Mutating a nanobody against a SnoaL-like domain protein

The target is a SnoaL-like domain-containing protein from Bacillota: MLTKLPQPVDAFFHAANGPDPDAFIANFTNNAILIDGAHEYSGINAIKEWSETDVFAAKVKYEVTNTVQRNQEIVVTARVDGNFDKTGLPDPLMLDHHFIIKEGKISRLTVQISKTSN

The starting nanobody, numbered sequentially along its chain, is: QVQLQESGGGLVMTGGSLRLSCAVSGRIDDNWIIAWFRQAPGKEREFVSGMLSINDATYSADSVKDRFTISRDKTKNTVYLQMNSLKPEDTAVYYCAASRLGVFRPRRSEEHYDYWGQGTQVTVSS

Folding the sequences together gives this model.
């Protein structure tokens, strides 16, 4: 059980909530990969563009509710709200964030709707 | 991967009903979306009705939401579009589409969907 998030993961959510786009992107390695559903974003430029539309323009806010270390991943569950189309989505919307960290930065992030509370 | 095959199209009179089927080959888990799109001659492909696999919640275009219902039979791995009160403007090729859910991306946009069937023709005559 993690009682405190590793620095790049904690900084990720802090920058997202700020909002602070420059601090947000600084948490990723240059060759990082973000996977959001079937869409893959490779490299800092692609991830920055994703964040501009899907995080910051939509004013997304995160509330971390659970953190688990699992194999080589850190899995963070967060309650998410913002200015996006909520039709048909679970309420509250809970997302699992699967982080892989290399050299103190996020090298891979996969985002998924959390399947269950347990 | 996922493969989709539509069936059930045909010729029907105005006011009639049809049920389209989309047989899904491959695995769809809780983080998927499945939808129907249609393309009339000379027009762009447009969203008709969609469903989230996680909770079977549905969403439909305003022009059809009182007449068309999307549903799923999990045991047959098949998605349906029940079309009632058909009108000549419903004439189109109907496509089944699926993708993993991108939570913040518009679910009514065809660019969100990675897997597509070949389509089935629906013709509504006066």
């Amino acid at each position: 059980m993690l009682t405190k998030l590793p620095q790049p993961v904690d900084a990720f959510f802090h920058a997202a909530n700020g909002p602070d786009p420059d601090a947000f992107i600084a948490n990723f390695t240059n060759n990082a990969i973000l996977i959001d559903g079937a869409h893959e974003y490779s490299g800092i430029n692609a991830i920055k563009e994703w964040s501009e539309t899907d995080v910051f323009a939509a004013k997304v806010k995160y509330e971390v509710t659970n953190t688990v270390q699992r194999n080589q991943e850190i899995v963070v569950t967060a309650r998410v709200d913002g200015n996006f189309d909520k039709t048909g989505l679970p309420d509250p919307l809970m997302l699992d964030h699967h982080f892989i960290i290399k050299e103190g930065k996020i090298s891979r992030l996969t985002v998924q709707i959390s399947k269950t509370s347990n | 991967q996922v493969q989709l095959q539509e069936s059930g199209g045909g010729l029907v009179m105005t006011g009639g009903s049809l049920r389209l089927s989309c047989a899904v080959s491959g695995r769809i888990d809780d983080n998927w979306i499945i939808a129907w799109f249609r393309q009339a001659p000379g027009k762009e492909r447009e969203f008709v009705s969609g469903m989230l696999s996680i909770n079977d919640a549905t969403y439909s275009a305003d022009s059809v939401k009182d007449r068309f219902t999307i549903s799923r039979d999990k045991t047959k791995n098949t998605v349906y579009l029940q079309m009632n009160s058909l009108k000549p403007e419903d004439t189109a090729v109907y496509y089944c589409a699926a993708s993993r859910l991108g939570v913040f991306r518009p679910r009514r946009s065809e660019e969100h969907y990675d897997y597509w069937g070949q389509g089935t023709q629906v013709t509504v005559s006066s």

Every structure and every effect on binding described here is predicted by computation rather than measured.

The first mutant changes the nanobody's asparagine 55 to tryptophan and alanine 57 to glutamine in CDR2, with arginine 100 to serine and arginine 105 to threonine in CDR3. It ranks lower than its parent, the starting nanobody. In the parent, Asn55 and Ala57 meet target Gly88, Arg100 lies against target Gly37 and Ala38, and Arg105 hydrogen-bonds to target Tyr41. The mutant cannot be placed reliably, and no single mutation can be blamed.

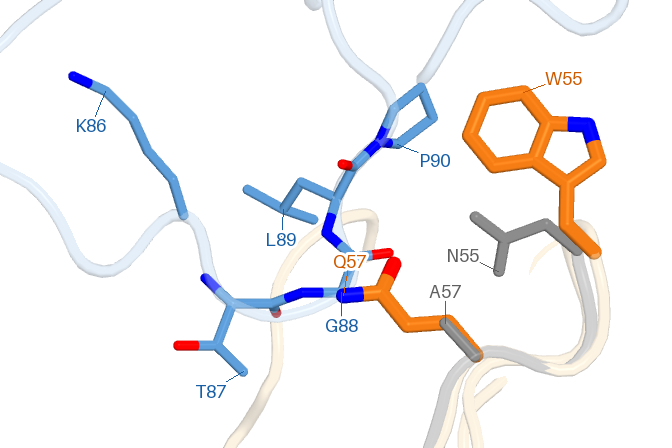
Asparagine 55 to tryptophan and alanine 57 to glutamine, overlaid on the parent's pose near target Gly88, with old side chains gray, new ones orange and target residues blue. Here and below, any dashes link polar atoms that lie close in one sampled model; the text counts only contacts that most of the models share.

Combining asparagine 31 to tryptophan, leucine 52 to threonine, isoleucine 54 to tyrosine and arginine 107 to glutamine is expected to reduce affinity. The parent's Leu52 and Arg107 hold the target loop around Leu89, while Ile54 touches target Ile113. Disturbing these contacts may be costly, but the mutant's position is uncertain.

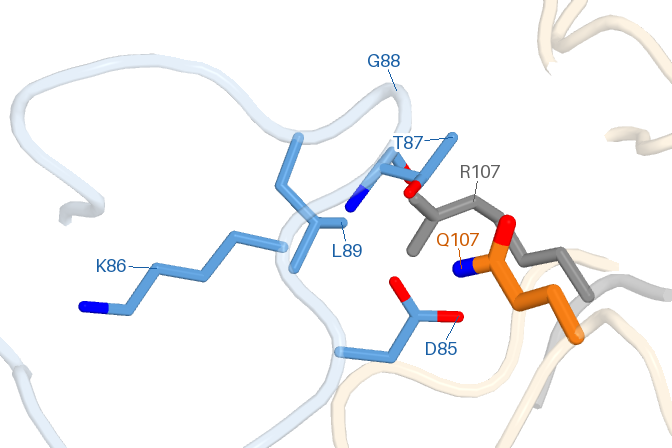
Arginine 107 to glutamine beside target Asp85, Thr87 and Leu89.

With aspartate 30 to arginine, asparagine 31 to aspartate, alanine 57 to phenylalanine and glycine 102 to threonine, the ranking hardly moves. Thr102 hydrogen-bonds to the backbone of target Asp36, and Phe57 reaches target Thr87, but Arg30 only grazes target Lys115, where Asp30 rested. Gains and losses may cancel, and the parent stays.

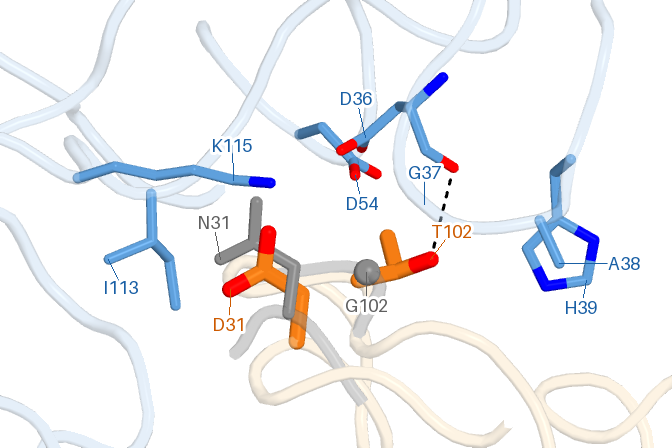
Glycine 102 to threonine and asparagine 31 to aspartate, with target Asp36 and Ile113.

Mutating arginine 107 to threonine in CDR3 is predicted to diminish binding. Arg107 hydrogen-bonds to the backbone of target Thr87 and lies against target Leu89. Threonine is probably too short to reach this loop, although there is no dependable structure to confirm it.

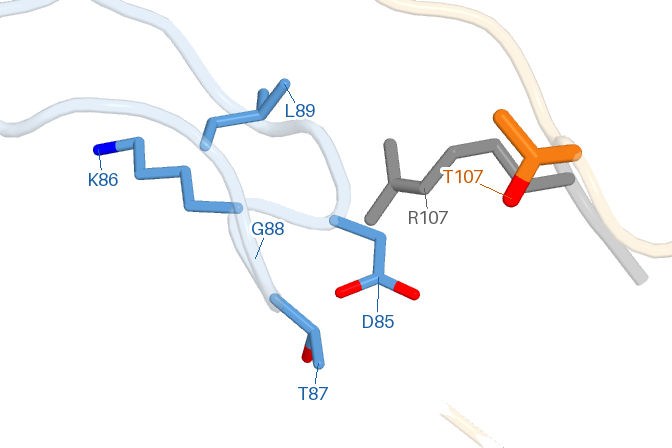
Arginine 107 to threonine near target Thr87 and Leu89.

The next mutant carries aspartate 30 to glutamine, arginine 100 to asparagine, phenylalanine 104 to asparagine and glutamate 111 to histidine. It ranks worse and has no clear placement. The parent's Phe104 sits in a largely hydrophobic target pocket lined by Val60, Val80, Phe84 and Leu95. A small polar amide should fill it poorly, though the other mutations may contribute.

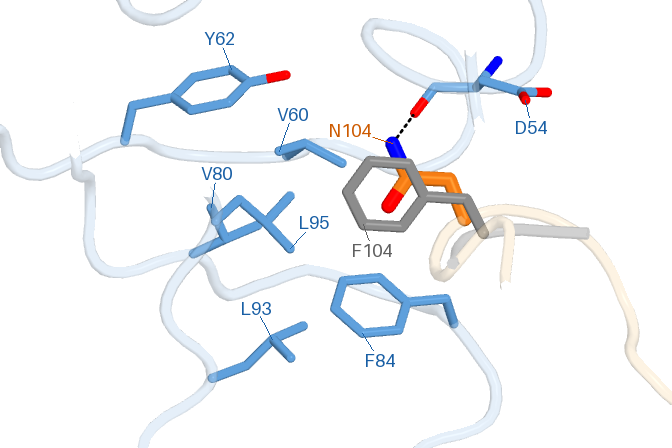
Phenylalanine 104 to asparagine among target Val60, Val80, Phe84 and Leu95.

Changing histidine 112 to asparagine in CDR3 leaves predicted affinity about the same. Either side chain merely brushes target His39, which suggests a peripheral position. The mutation is not kept.

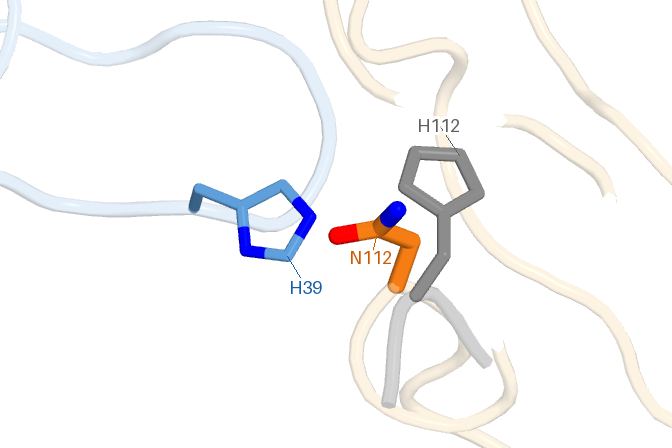
Histidine 112 to asparagine next to target His39.

Arginine 105 to glutamine ranks level with the parent and is set aside. Gln105 gives up the hydrogen bond to target Tyr41 but forms one with target His39, while the nanobody's Asn31 gains one to the backbone of target Ile113. These polar contacts seem to compensate, so a positive charge at 105 appears dispensable in this parent.

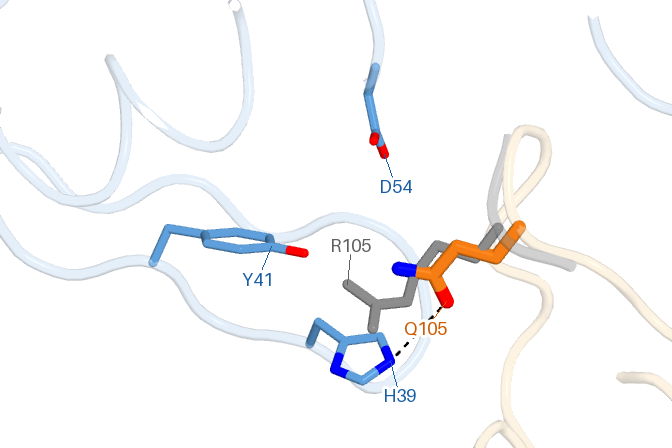
Arginine 105 to glutamine with target His39, Tyr41 and Asp54.

In CDR1, asparagine 31 to glutamine is expected to enhance affinity. Asn31 only skims the target strand at Gln112 and Ile113. Longer by a methylene group, Gln31 settles against the former and hydrogen-bonds to the backbone of the latter. The extra reach probably helps, as may new contacts between the nanobody's Arg107 and target Asp85. This mutant becomes the parent.

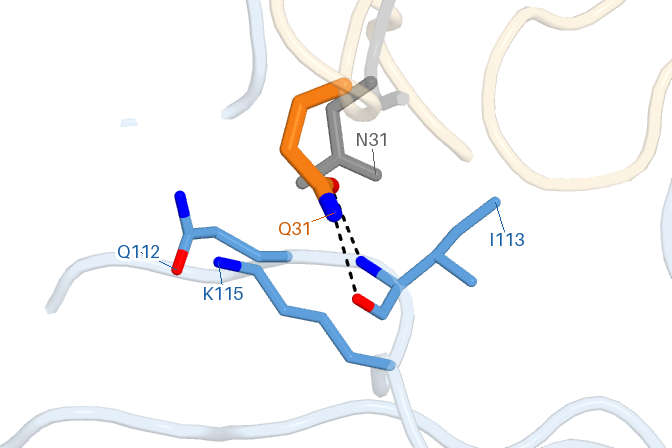
Asparagine 31 to glutamine alongside target Gln112 and Ile113.

The mutant with leucine 101 to tryptophan in CDR3 is predicted to bind worse. Leu101 rests on target Ile113, and its backbone hydrogen-bonds to that of target Gly37. The bulky indole may not fit this arrangement, but the modelled complex is too uncertain to show a clash.

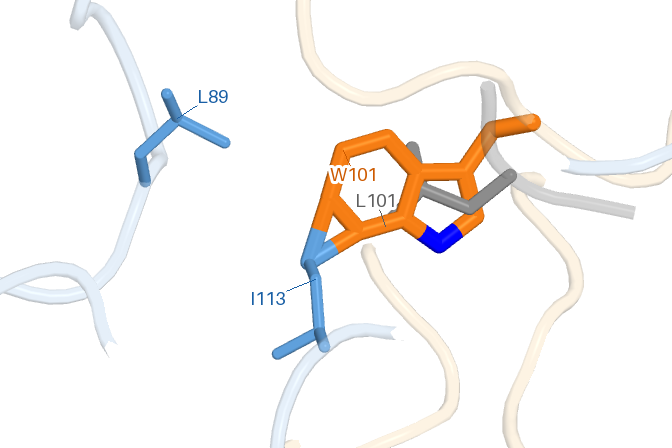
Leucine 101 to tryptophan near target Leu89 and Ile113.

Leucine 52 to phenylalanine in CDR2 makes little difference to the ranking. The ring covers target Gly88 and Leu89 as leucine does, so a larger hydrophobic group seems tolerated without adding much. The parent keeps Leu52.

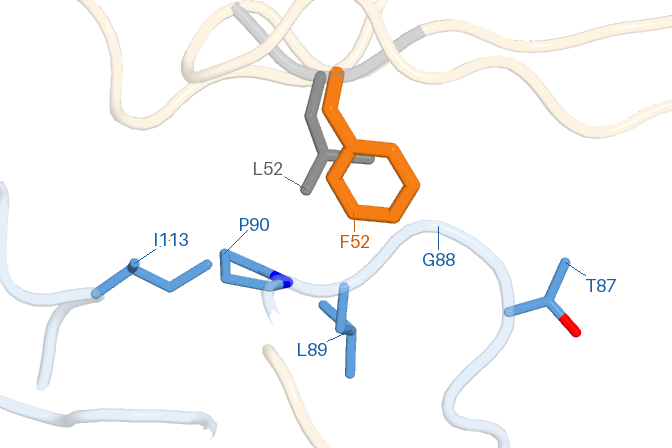
Leucine 52 to phenylalanine beside target Gly88 and Leu89.

After mutation of valine 103 to phenylalanine in CDR3, predicted binding is essentially unchanged. Phe103 retains the contact with target Leu95, extends to target Val111, Gln112 and Ile113, and hydrogen-bonds through its backbone to target Asp36. However, the nanobody's Arg107 lets go of target Asp85, perhaps offsetting these gains. Val103 stays.

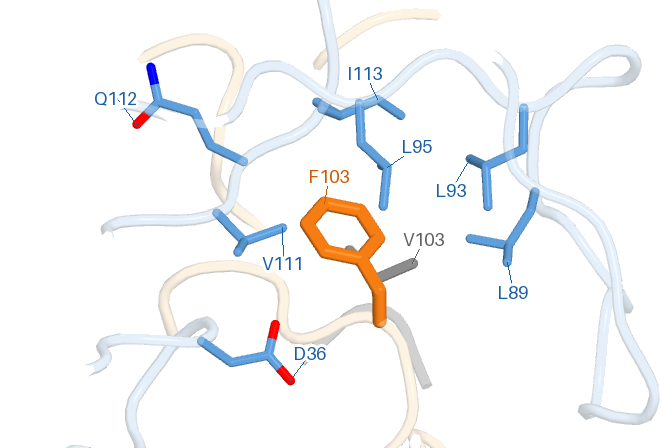
Valine 103 to phenylalanine with target Leu95, Val111, Gln112 and Ile113.

Together, leucine 52 to isoleucine, arginine 100 to histidine, phenylalanine 104 to methionine and arginine 105 to tyrosine rank lower. They take the aromatic ring out of the target's pocket and replace the arginine that hydrogen-bonds to target His39 and Tyr41. Without a trustworthy structure or matching single mutants, the cause remains open.

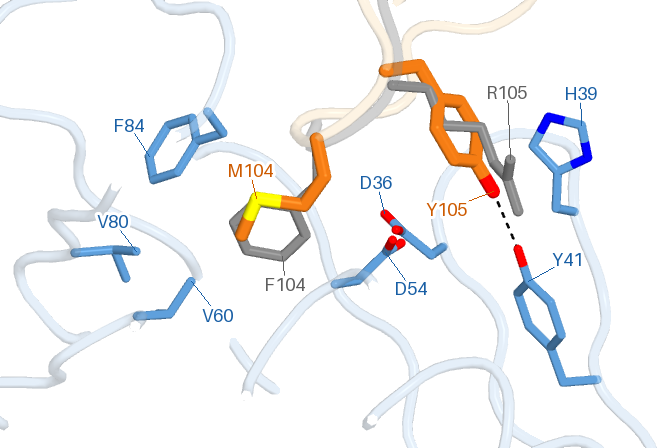
Phenylalanine 104 to methionine and arginine 105 to tyrosine near target His39, Tyr41 and Phe84.

Leucine 52 to arginine is expected to reduce affinity sharply. Leucine and phenylalanine both offer a nonpolar surface to target Gly88 and Leu89, whereas arginine would bring a charge that is costly to shield from water. This is an inference, since the mutant has no convincing placement.

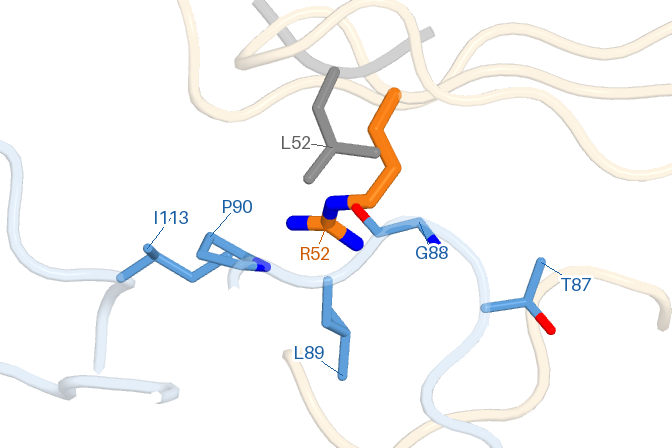
Leucine 52 to arginine beside target Gly88, Leu89 and Pro90.

Also in CDR2, isoleucine 54 to glutamine ranks worse. Ile54 makes a hydrophobic contact with target Ile113, which a polar amide would probably replace poorly. Where Gln54 would sit is unresolved.

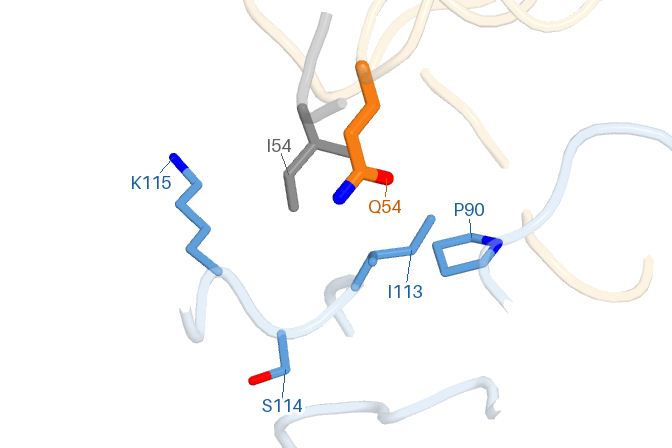
Isoleucine 54 to glutamine near target Pro90 and Ile113.

Glycine 102 to serine in CDR3 is predicted to boost binding greatly. Gly102 scarcely meets target Asp36 and Gly37, whereas Ser102 hydrogen-bonds to Asp36. A small hydroxyl suits an aspartate, and replacing glycine may also steady the loop. The earlier threonine bonded to that residue's backbone without a net gain, but it came with other mutations. Ser102 joins Gln31 in the parent.

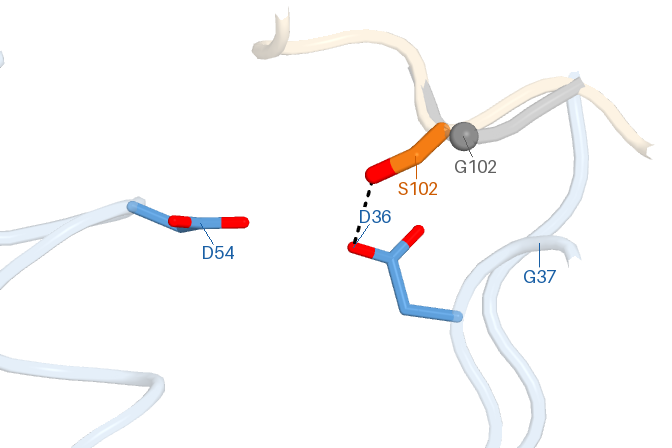
Glycine 102 to serine next to target Asp36 and Gly37.

Aspartate 30 to serine in CDR1 ranks about the same and is not carried forward. The salt bridge to target Lys115 disappears, leaving Ser30 in faint contact with target Ile113. That charge pair apparently contributes little, as is common when water competes for both partners.

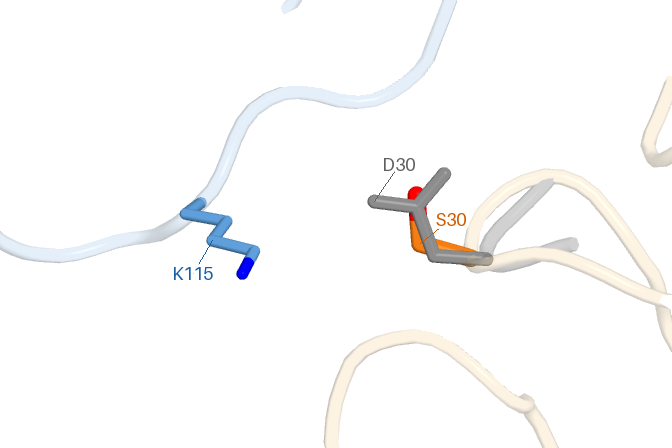
Aspartate 30 to serine near target Lys115.

A mutant combining glutamine 31 to tyrosine, arginine 105 to tyrosine, arginine 107 to glutamate and arginine 108 to histidine ranks far lower. In the parent, Gln31 bonds to the backbone of target Ile113, while Arg105 and Arg107 form salt bridges with target Asp54 and Asp85, respectively. Both positive charges are removed, and Glu107 could repel Asp85. No reliable complex emerges, and the effects cannot be separated.

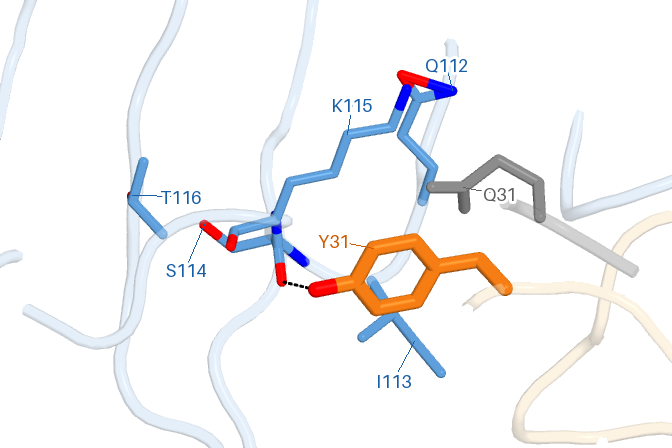
Glutamine 31 to tyrosine alongside target Gln112, Ile113 and Lys115.

With serine 53 to leucine, leucine 101 to isoleucine, arginine 105 to lysine and aspartate 114 to valine, the nanobody is predicted to bind better. Lys105 preserves the hydrogen bond to target Tyr41 and the salt bridge to target Asp54, and also lies against target His39. Val114 rests on target Ala38, which Asp114 hardly reached. Ile101 keeps the contact with target Ile113, and position 53 still has no consistent partner. Closer packing may explain the gain, but no mutation can be credited alone. All four are kept.

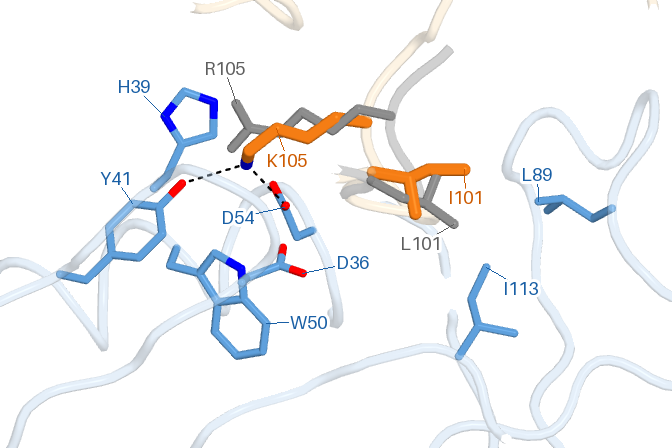
Arginine 105 to lysine and leucine 101 to isoleucine with target His39, Tyr41, Asp54 and Ile113.

This last mutant is the best overall and ranks far higher than the starting nanobody. It carries Gln31, Leu53, Ile101, Ser102, Lys105 and Val114: QVQLQESGGGLVMTGGSLRLSCAVSGRIDDQWIIAWFRQAPGKEREFVSGMLLINDATYSADSVKDRFTISRDKTKNTVYLQMNSLKPEDTAVYYCAASRISVFKPRRSEEHYVYWGQGTQVTVSS

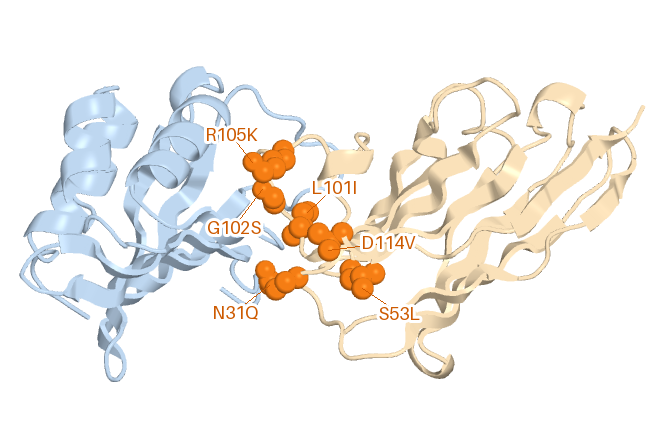
The final complex, with the target pale blue, the nanobody pale orange and side chains that differ from the start as orange spheres.

Against this target, the predictions favor a hydrophobic CDR3 core bordered by polar contacts. The nanobody's Phe104 occupies the target pocket around Val60, Val80, Phe84 and Leu95, although it is never mutated alone. Beside it, valine or phenylalanine serves at 103, and leucine or isoleucine at 101. In CDR2, nonpolar side chains at 52 and 54 are preferred against target Leu89 and Ile113.

The clearest predicted gains come from small extensions that reach hydrogen-bond partners: serine at 102 for target Asp36, and glutamine at 31 for the backbone of target Ile113. Arginine is favored at 107 for the target loop from Asp85 to Leu89. Position 105 accepts a flexible hydrogen-bond donor, whether lysine, arginine or glutamine, and nanobody positions 30 and 112 seem forgiving. The predictions argue against arginine at 52, glutamine at 54, tryptophan at 101 and threonine at 107, and, less directly, against removing the ring at 104 or reversing the charge at 107.